# Mutating an antibody against a plasmid maintenance system killer protein

The target was the plasmid maintenance system killer protein from Eubacteriales: MTIIYDSTHMKKLCKDKKYALKAMDLIVYKKLSAIINFIENADSLLDIKNYPSFHFHDLDDEYKDQWAIYVGRTGYRIHIIPQDSNNKLIKKGDVTPYIKNIKIILIKEVSNHYDKQC

Starting antibody Fv, numbered sequentially along each chain: VH: QVQLVQSGAEVKKPGASVKVSCKASGYTLTDYYINWVRQAPGQGLEWMGWIDPKDGITNYAQKVQGRVTMTADTSTSTAYMDLRSLRSDDTAVYYCARHEFDRPYGHSIGMAVWGQGTTVTVSS VL: DIVMTQTPLSLSVTPGQPASISCKSSQSLENIVGFDELYWYLQKPGQPPQLLIYEASFRASGVPDRFSGSGSGTDFTLKISRVEAEDVGIYYCMQSLQPPYTFGQGTKVEIK

The predicted pose of the binder on its target:
């Protein structure tokens, strides 16, 4: 699949070890890096849904039309927005019917959502 | 309390179909996958597939692919497993089980909540 | 398909004595984020299966601490430090690394 990053900051968090280690520990970065590699080698968004440890699911409220991928055992998650072949963002209701054909995602956020509640 | 309550025992002839229900209570059905697992008399456990009740997407074990349909009705909080073209070796107890995960830390907990089982007997 | 092999297939144990069950998988159960998708279930007579251990080594809610899971990769062990009468039943290991999810053939635990 193709990954588009919402910003240079987001790309560096996912792809640049030195940059990422300023914001997360090594264990989180290694897991994030493995997930990025999995997605780059996946055939479609269905492969992401089928990978059990990702707990892939849609989000509500301020994250409407975003989807989460868990970074297992860390409290971190990756927020993504699927895109069509024209790089147009796909609304939640349109993802399921076409999930086998979705080959592009935008990475919107990588953060520890559990620690926000403390 | 979270629980899964299944429909009652069924006796069927070869070539018939069976539809087993699994009613969820104490939680929102669309928040978790439902697995279906069967157990032939005196045998081990066999995974049949799962359904995501939120979108209806399924994954079926190859052995039952083409004969099984898993569905969910969110208005009644009920999952269904329909097995067609029954054979005598489909005689088993059929279980539904909720797939659990730890939302704060993302542990895959597995099948922590099980239905009581539905006995399906296929005999001529 | 990932084949799960349990040994022994049957155990007869004096109450209060330890028990150990081995589960071997035909390939590594380690997922891409570095933990094992290996689960242990107990099926007591006349009951549905109940979850004991998740992700190889974590006890499920309400499971007594006499149950422990260990191992990694392809080799896993369930230990019961002191077997009690309520522990009688059939123990299954299961993998959920990839569909189809597969179970071991089961280990029947009985009291002498």
């Amino acid at each position: 699949m193709t990954i588009i990053y919402d910003s240079t900051h987001m790309k560096k968090l996912c792809k640049d070890k030195k940059y990422a280690l300023k914001a997360m520990d090594l264990i989180v970065y290694k897991k994030l890096s493995a997930i990025i590699n999995f997605i780059e080698n996946a055939d479609s968004l269905l492969d992401i849904k089928n990978y059990p440890s990702f707990h892939f699911h849609d989000l509500d409220d301020e994250y409407k039309d975003q989807w989460a991928i868990y970074v297992g055992r860390t409290g971190y998650r990756i927020h993504i927005i699927p895109q069509d072949s024209n790089n147009k963002l796909i609304k939640k209701g349109d993802v399921t019917p076409y999930i086998k054909n979705i080959k592009i995602i935008l990475i919107k956020e990588v953060s520890n959502h559990y620690d926000k509640q403390c | 309390q979270v629980q899964l309550v299944q429909s009652g025992a069924e006796v069927k002839k070869p070539g018939a179909s069976v539809k087993v229900s699994c009613k969820a209570s104490g939680y929102t059905l669309t928040d978790y996958y439902i697995n279906w697992v069967r157990q032939a008399p005196g045998q081990g456990l066999e995974w049949m597939g799962w359904i995501d009740p939120k979108d209806g997407i399924t994954n079926y074990a190859q052995k039952v692919q083409g004969r099984v349909t898993m569905t969910a009705d969110t208005s009644t909080s009920t999952a269904y497993m329909d097995l067609r073209s029954l054979r005598s070796d489909d005689t088993a107890v059929y279980y539904c089980a909720r797939h659990e995960f730890d939302r704060p830390y993302g542990h895959s907990i597995g099948m922590a909540v099980w239905g009581q089982g539905t006995t399906v007997t296929v005999s001529s | 398909d990932i084949v799960m092999t349990q040994t022994p297939l049957s155990l007869s144990v004096t109450p209060g004595q330890p028990a150990s069950i081995s589960c071997k998988s035909s390939q590594s159960l380690e997922n891409i984020v570095g933990f094992d998708e290996l689960y242990w279930y107990l099926q007591k007579p006349g009951q549905p299966p109940q979850l004991l251990i998740y992700e190889a080594s974590f006890r499920a809610s309400g499971v007594p601490d006499r149950f422990s899971g260990s191992g990694s990769g392809t080799d896993f062990t369930l230990k019961i430090s002191r077997v009690e009468a309520e522990d009688v039943g059939i123990y299954y290991c299961m993998q959920s690394l990839q569909p189809p999810y597969t179970f071991g053939q089961g280990t029947k635990v009985e009291i002498k």

All structures and changes in binding described here were computed, not measured.

## Mutant 1

Tyrosine in place of heavy Pro104, valine in place of light Ile32 and tyrosine in place of light Phe58 were predicted to be beneficial, and this mutant became the baseline. Light Tyr58 still lay against target Arg73 and added a hydrogen bond, which phenylalanine's side chain could not offer. The shorter valine gave up target Ala34 and Ile35 but kept the aromatic patch of Phe38, Tyr51 and Phe54. Heavy Tyr104, like the proline, touched target Tyr114.

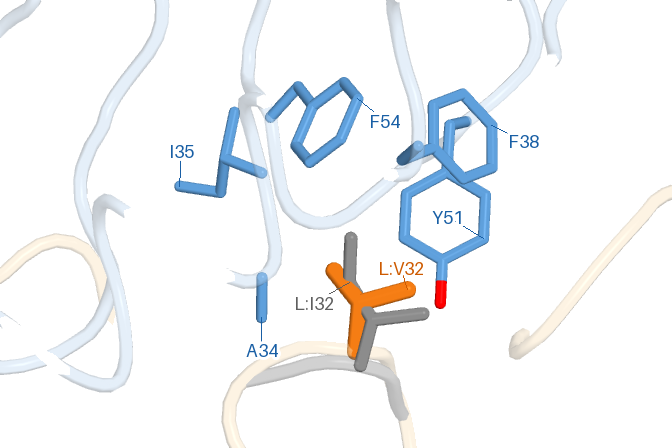
Valine (orange) in place of light Ile32 (gray), with target Ala34, Ile35, Phe38, Tyr51 and Phe54 (blue). Each close-up shows one of several predicted models, with close polar atoms joined by dashes; the description keeps to bonds found in a majority of the models.

## Mutant 2

Asparagine in place of heavy Arg103, glycine in place of heavy Tyr105 and threonine in place of heavy Gly106 were computed to be strongly unfavorable. Backbone hydrogen bonds to target Tyr70 and His55 disappeared, and heavy Phe101 also left Tyr70. The threonine took over the tyrosine's contacts with target Arg73, suggesting that the loop had rearranged. The baseline stood.

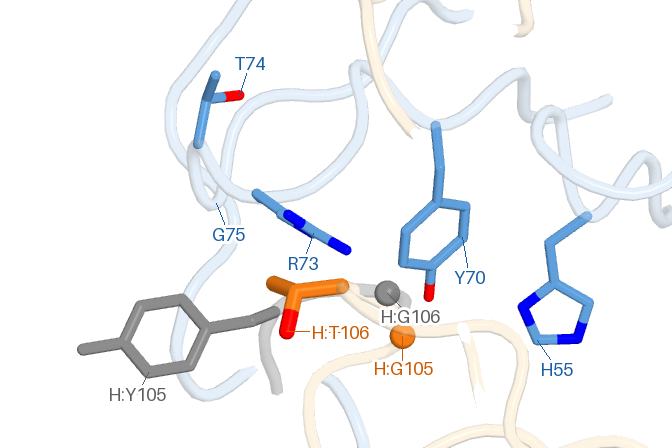
Glycine and threonine in place of heavy Tyr105 and Gly106, near target His55, Tyr70 and Arg73, with the old binder overlaid on the new pose.

## Mutant 3

With phenylalanine in place of heavy Tyr105 and isoleucine in place of light Val32, the antibody was predicted to bind worse, and neither was kept. The phenylalanine preserved the backbone bond to target Arg73, but its packing moved from that arginine to target Tyr114. Isoleucine regained target Ile35. These contacts did not clearly explain the decline.

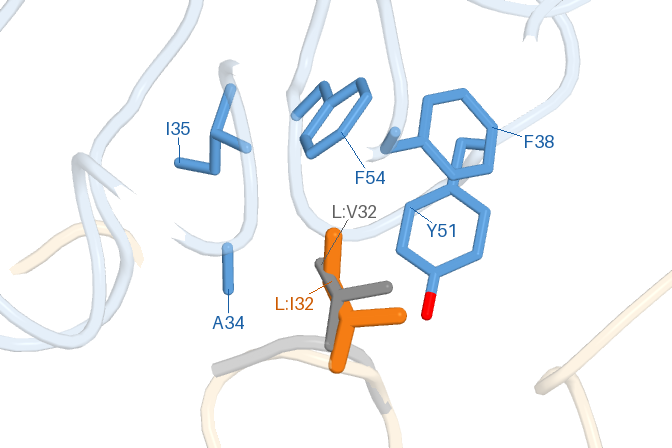
Isoleucine in place of light Val32, with target Ile35, Phe38, Tyr51 and Phe54.

## Mutant 4

Threonine in place of heavy Asp55, glutamate in place of heavy Arg103 and phenylalanine in place of light Tyr101 had a positive predicted effect and entered the baseline. Threonine traded a salt bridge with target Lys49 for contact with target Trp67 and a backbone hydrogen bond to target Thr96. Glutamate rested against target Tyr70, where arginine had made a backbone bond; its charge may have better suited a surface bearing Arg73 and Arg77. Light Phe101 still covered target Pro52.

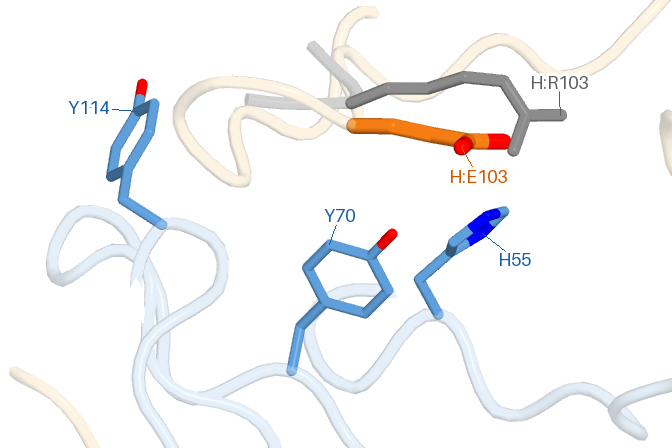
Glutamate in place of heavy Arg103, with target His55, Tyr70 and Tyr114.

## Mutant 5

Tryptophan in place of heavy Asn59, leucine in place of heavy Glu103 and lysine in place of light Tyr58 were predicted to be highly deleterious and were dropped. Tryptophan lost the hydrogen bond to target Asn50, and leucine only grazed target Tyr70. Lysine put a positive charge beside target Arg73, probably turning the tyrosine's attraction into repulsion.

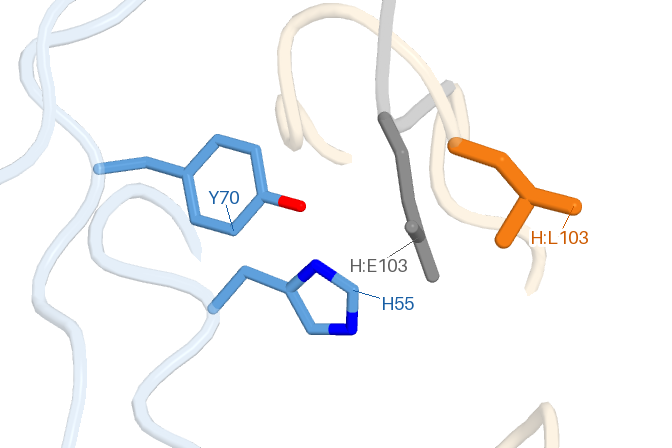
Leucine in place of heavy Glu103, with target His55 and Tyr70.

## Mutant 6

Histidine in place of heavy Thr55, methionine in place of heavy Glu103 and tryptophan in place of light Val32 greatly underperformed in silico, leaving the baseline unchanged. The complex could not be modelled reliably, so the new contacts were unknown. Tryptophan may have been too bulky for valine's site among target Phe38, Tyr51 and Phe54.

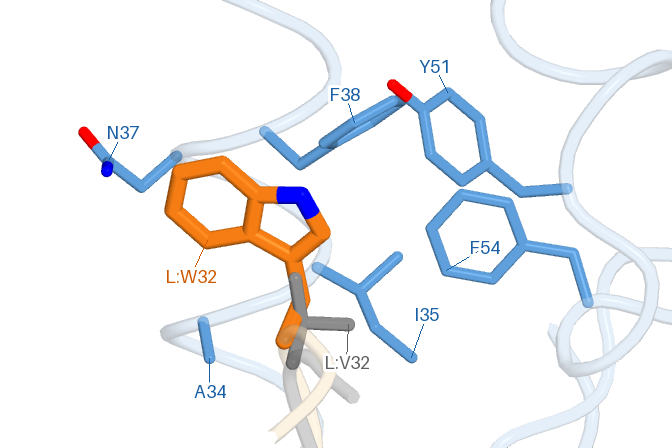
Tryptophan in place of light Val32, with target Asn37, Phe38, Tyr51 and Phe54.

## Mutant 7

For lysine in place of heavy Ile57, arginine in place of heavy Glu103 and methionine in place of light Tyr58, the predicted effect was strongly negative, and none was retained. No trustworthy binding geometry emerged. The isoleucine had lain against target Lys49, Thr96 and Ile99, so lysine there risked repulsion. Methionine lacked the hydroxyl that tyrosine had offered target Arg73.

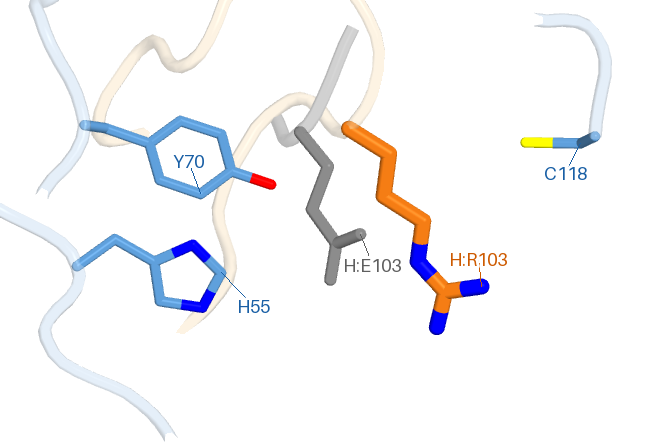
Arginine in place of heavy Glu103, with target His55, Tyr70 and Cys118.

## Mutant 8

Isoleucine in place of light Val32, asparagine in place of light Phe35 and serine in place of light Pro99 were computed to be very unfavorable, so the baseline held. Isoleucine again reached target Ile35. Asparagine gained a hydrogen bond to target Arg73 but left Gly72, while serine lost proline's contact with target Asn50. Packing on target Pro52 and Tyr70 also thinned, and such losses may have outweighed the new bonds.

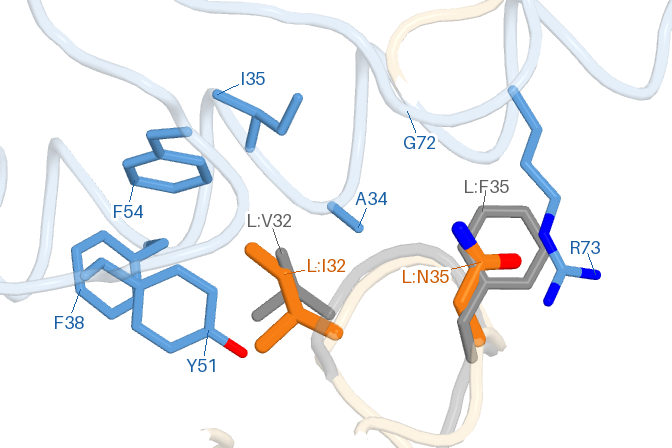
Isoleucine and asparagine in place of light Val32 and Phe35, with target Phe38, Tyr51, Gly72 and Arg73.

## Mutant 9

The mutant with serine in place of light Glu55, aspartate in place of light Tyr58 and proline in place of light Ser96 was predicted to bind worse and was set aside. The salt bridge to target Arg73 moved from light position 55 to 58, with serine supplying a hydrogen bond. That arginine lost the tyrosine's packing, which charge perhaps could not replace. Light position 96 remained peripheral.

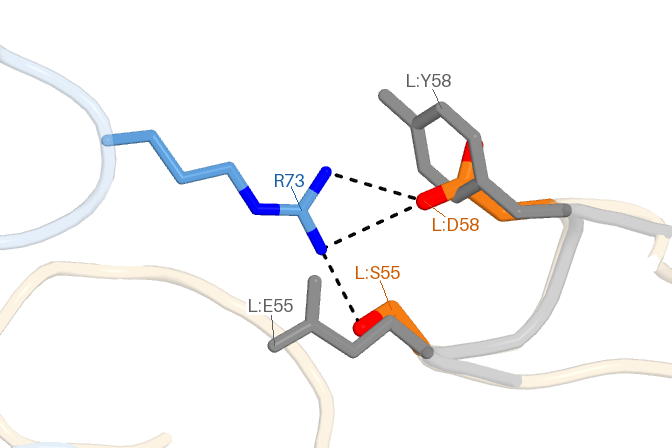
Serine and aspartate in place of light Glu55 and Tyr58, with target Arg73.

## Mutant 10

Glutamate in place of heavy Asp52 and tryptophan in place of light Leu97 had a large negative predicted effect and were discarded. The longer acid kept the salt bridge with target Lys49 but no longer packed against it. Tryptophan settled on target Tyr51, which lost its contact with light Asn31 and its backbone bond from light Val32. The large ring may have displaced that loop.

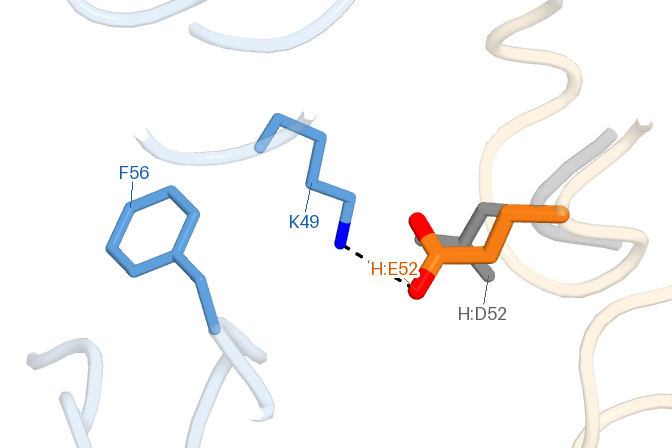
Glutamate in place of heavy Asp52, with target Lys49 and Phe56.

## Mutant 11

Isoleucine in place of light Val33, phenylalanine in place of light Leu97 and histidine in place of light Phe101 underperformed the baseline by far in silico and were not kept. Isoleucine added target Gly72 to its contacts, while phenylalanine merely brushed target Tyr51. Target Pro52 lost close contact with both light position 101 and heavy Trp50, a plausible cost because proline stacks well against aromatic faces.

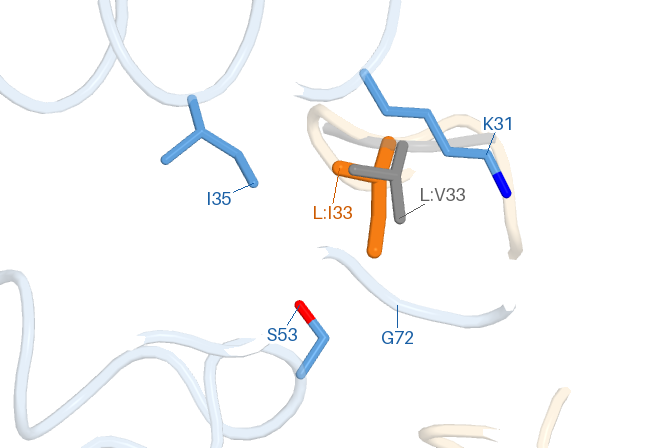
Isoleucine in place of light Val33, with target Lys31, Ile35 and Gly72.

## Mutant 12

Serine in place of heavy Lys54 and asparagine in place of heavy Tyr104 were computed to be favorable and joined the baseline. The lysine had formed salt bridges with target Asp58 and Asp60 but sat near target Lys92. Serine hydrogen-bonded to both Asp58 and Lys92, so a small neutral group seemed to suit this patch of mixed charge. Asparagine maintained contact with target Tyr114.

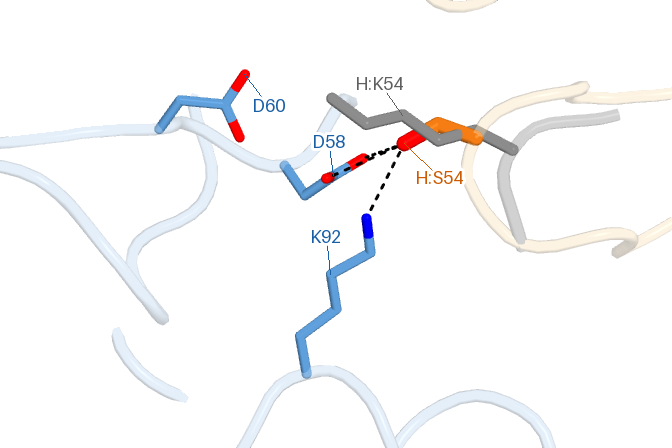
Serine in place of heavy Lys54, with target Asp58, Asp60 and Lys92.

## Mutant 13

Tyrosine in place of heavy Asn104, asparagine in place of heavy Ser108 and aspartate in place of light Asn31 were predicted to be deleterious, and the baseline stayed. Tyrosine added a backbone hydrogen bond to target Tyr114, and aspartate bonded to target Ser53 and formed a salt bridge with Arg73. Heavy position 108 lost its hydrogen bond to target His55. Given the gains, the contacts left this outcome largely unexplained.

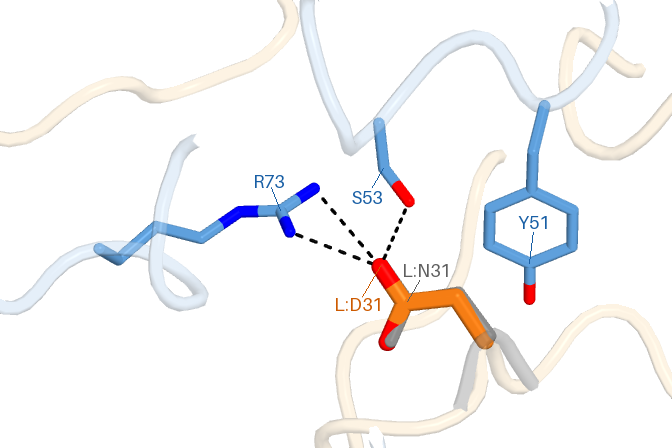
Aspartate in place of light Asn31, with target Tyr51, Ser53 and Arg73.

## Mutant 14

With serine in place of heavy His107 and isoleucine in place of light Phe35, the antibody was predicted to bind better, and both were kept. Serine largely withdrew from target Arg73, while isoleucine stayed on it and exchanged target Lys31 for Gly72. New backbone bonds linked heavy Glu103 to target Arg77 and heavy Tyr105 to target Gly75. The smaller side chains may have let the heavy loop settle closer.

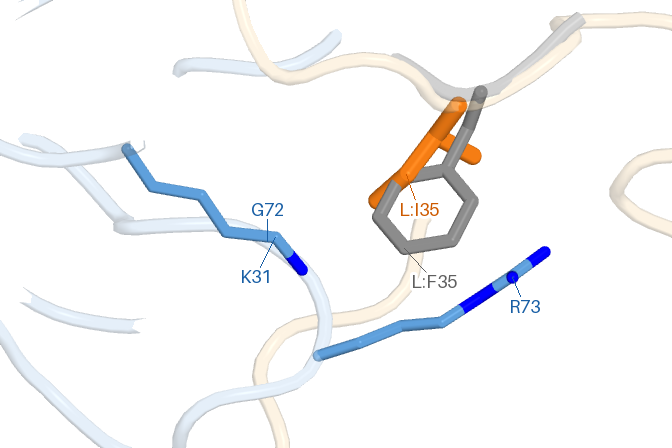
Isoleucine in place of light Phe35, with target Lys31, Gly72 and Arg73.

## What the predictions favored

Mutant 14 was the best design, predicted to bind far better than the starting antibody: VH: QVQLVQSGAEVKKPGASVKVSCKASGYTLTDYYINWVRQAPGQGLEWMGWIDPSTGITNYAQKVQGRVTMTADTSTSTAYMDLRSLRSDDTAVYYCARHEFDENYGSSIGMAVWGQGTTVTVSS VL: DIVMTQTPLSLSVTPGQPASISCKSSQSLENVVGIDELYWYLQKPGQPPQLLIYEASYRASGVPDRFSGSGSGTDFTLKISRVEAEDVGIYYCMQSLQPPFTFGQGTKVEIK

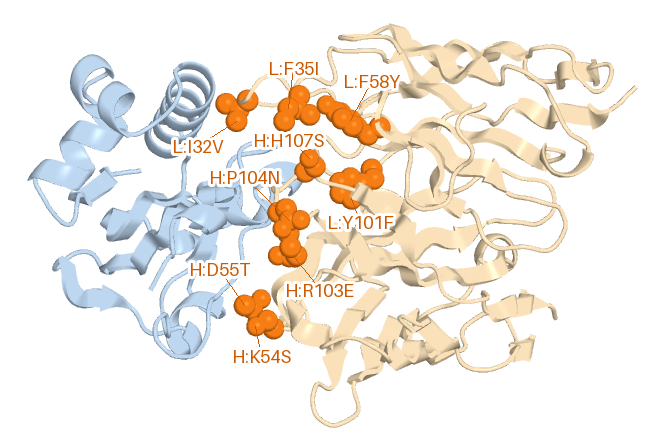
The final complex, with the target pale blue, the binder pale orange and side chains that differ from the start as orange spheres.

Mutations always came in groups, so preferences at single positions remained inferences.

Around target Arg73, the predictions favored an acid at light 55, tyrosine at light 58 and backbone pairing from heavy Tyr105, with compact neighbors at light Ile35 and heavy Ser107. On the nonpolar surface, they favored valine at light 32 against target Phe38, Tyr51 and Phe54, and phenylalanine at light 101 over target Pro52.

Elsewhere, they favored heavy Asp52 and hydrophobic heavy Ile57 beside target Lys49, small hydroxyl-bearing residues at heavy 54 and 55, heavy Asn59 bonding to target Asn50, and heavy Phe101 and Glu103 at target Tyr70.

They disfavored combinations that put positive charge near the target's basic residues, enlarged light 32 or 97, or removed the tyrosines beside target Arg73, even when new contacts appeared in return.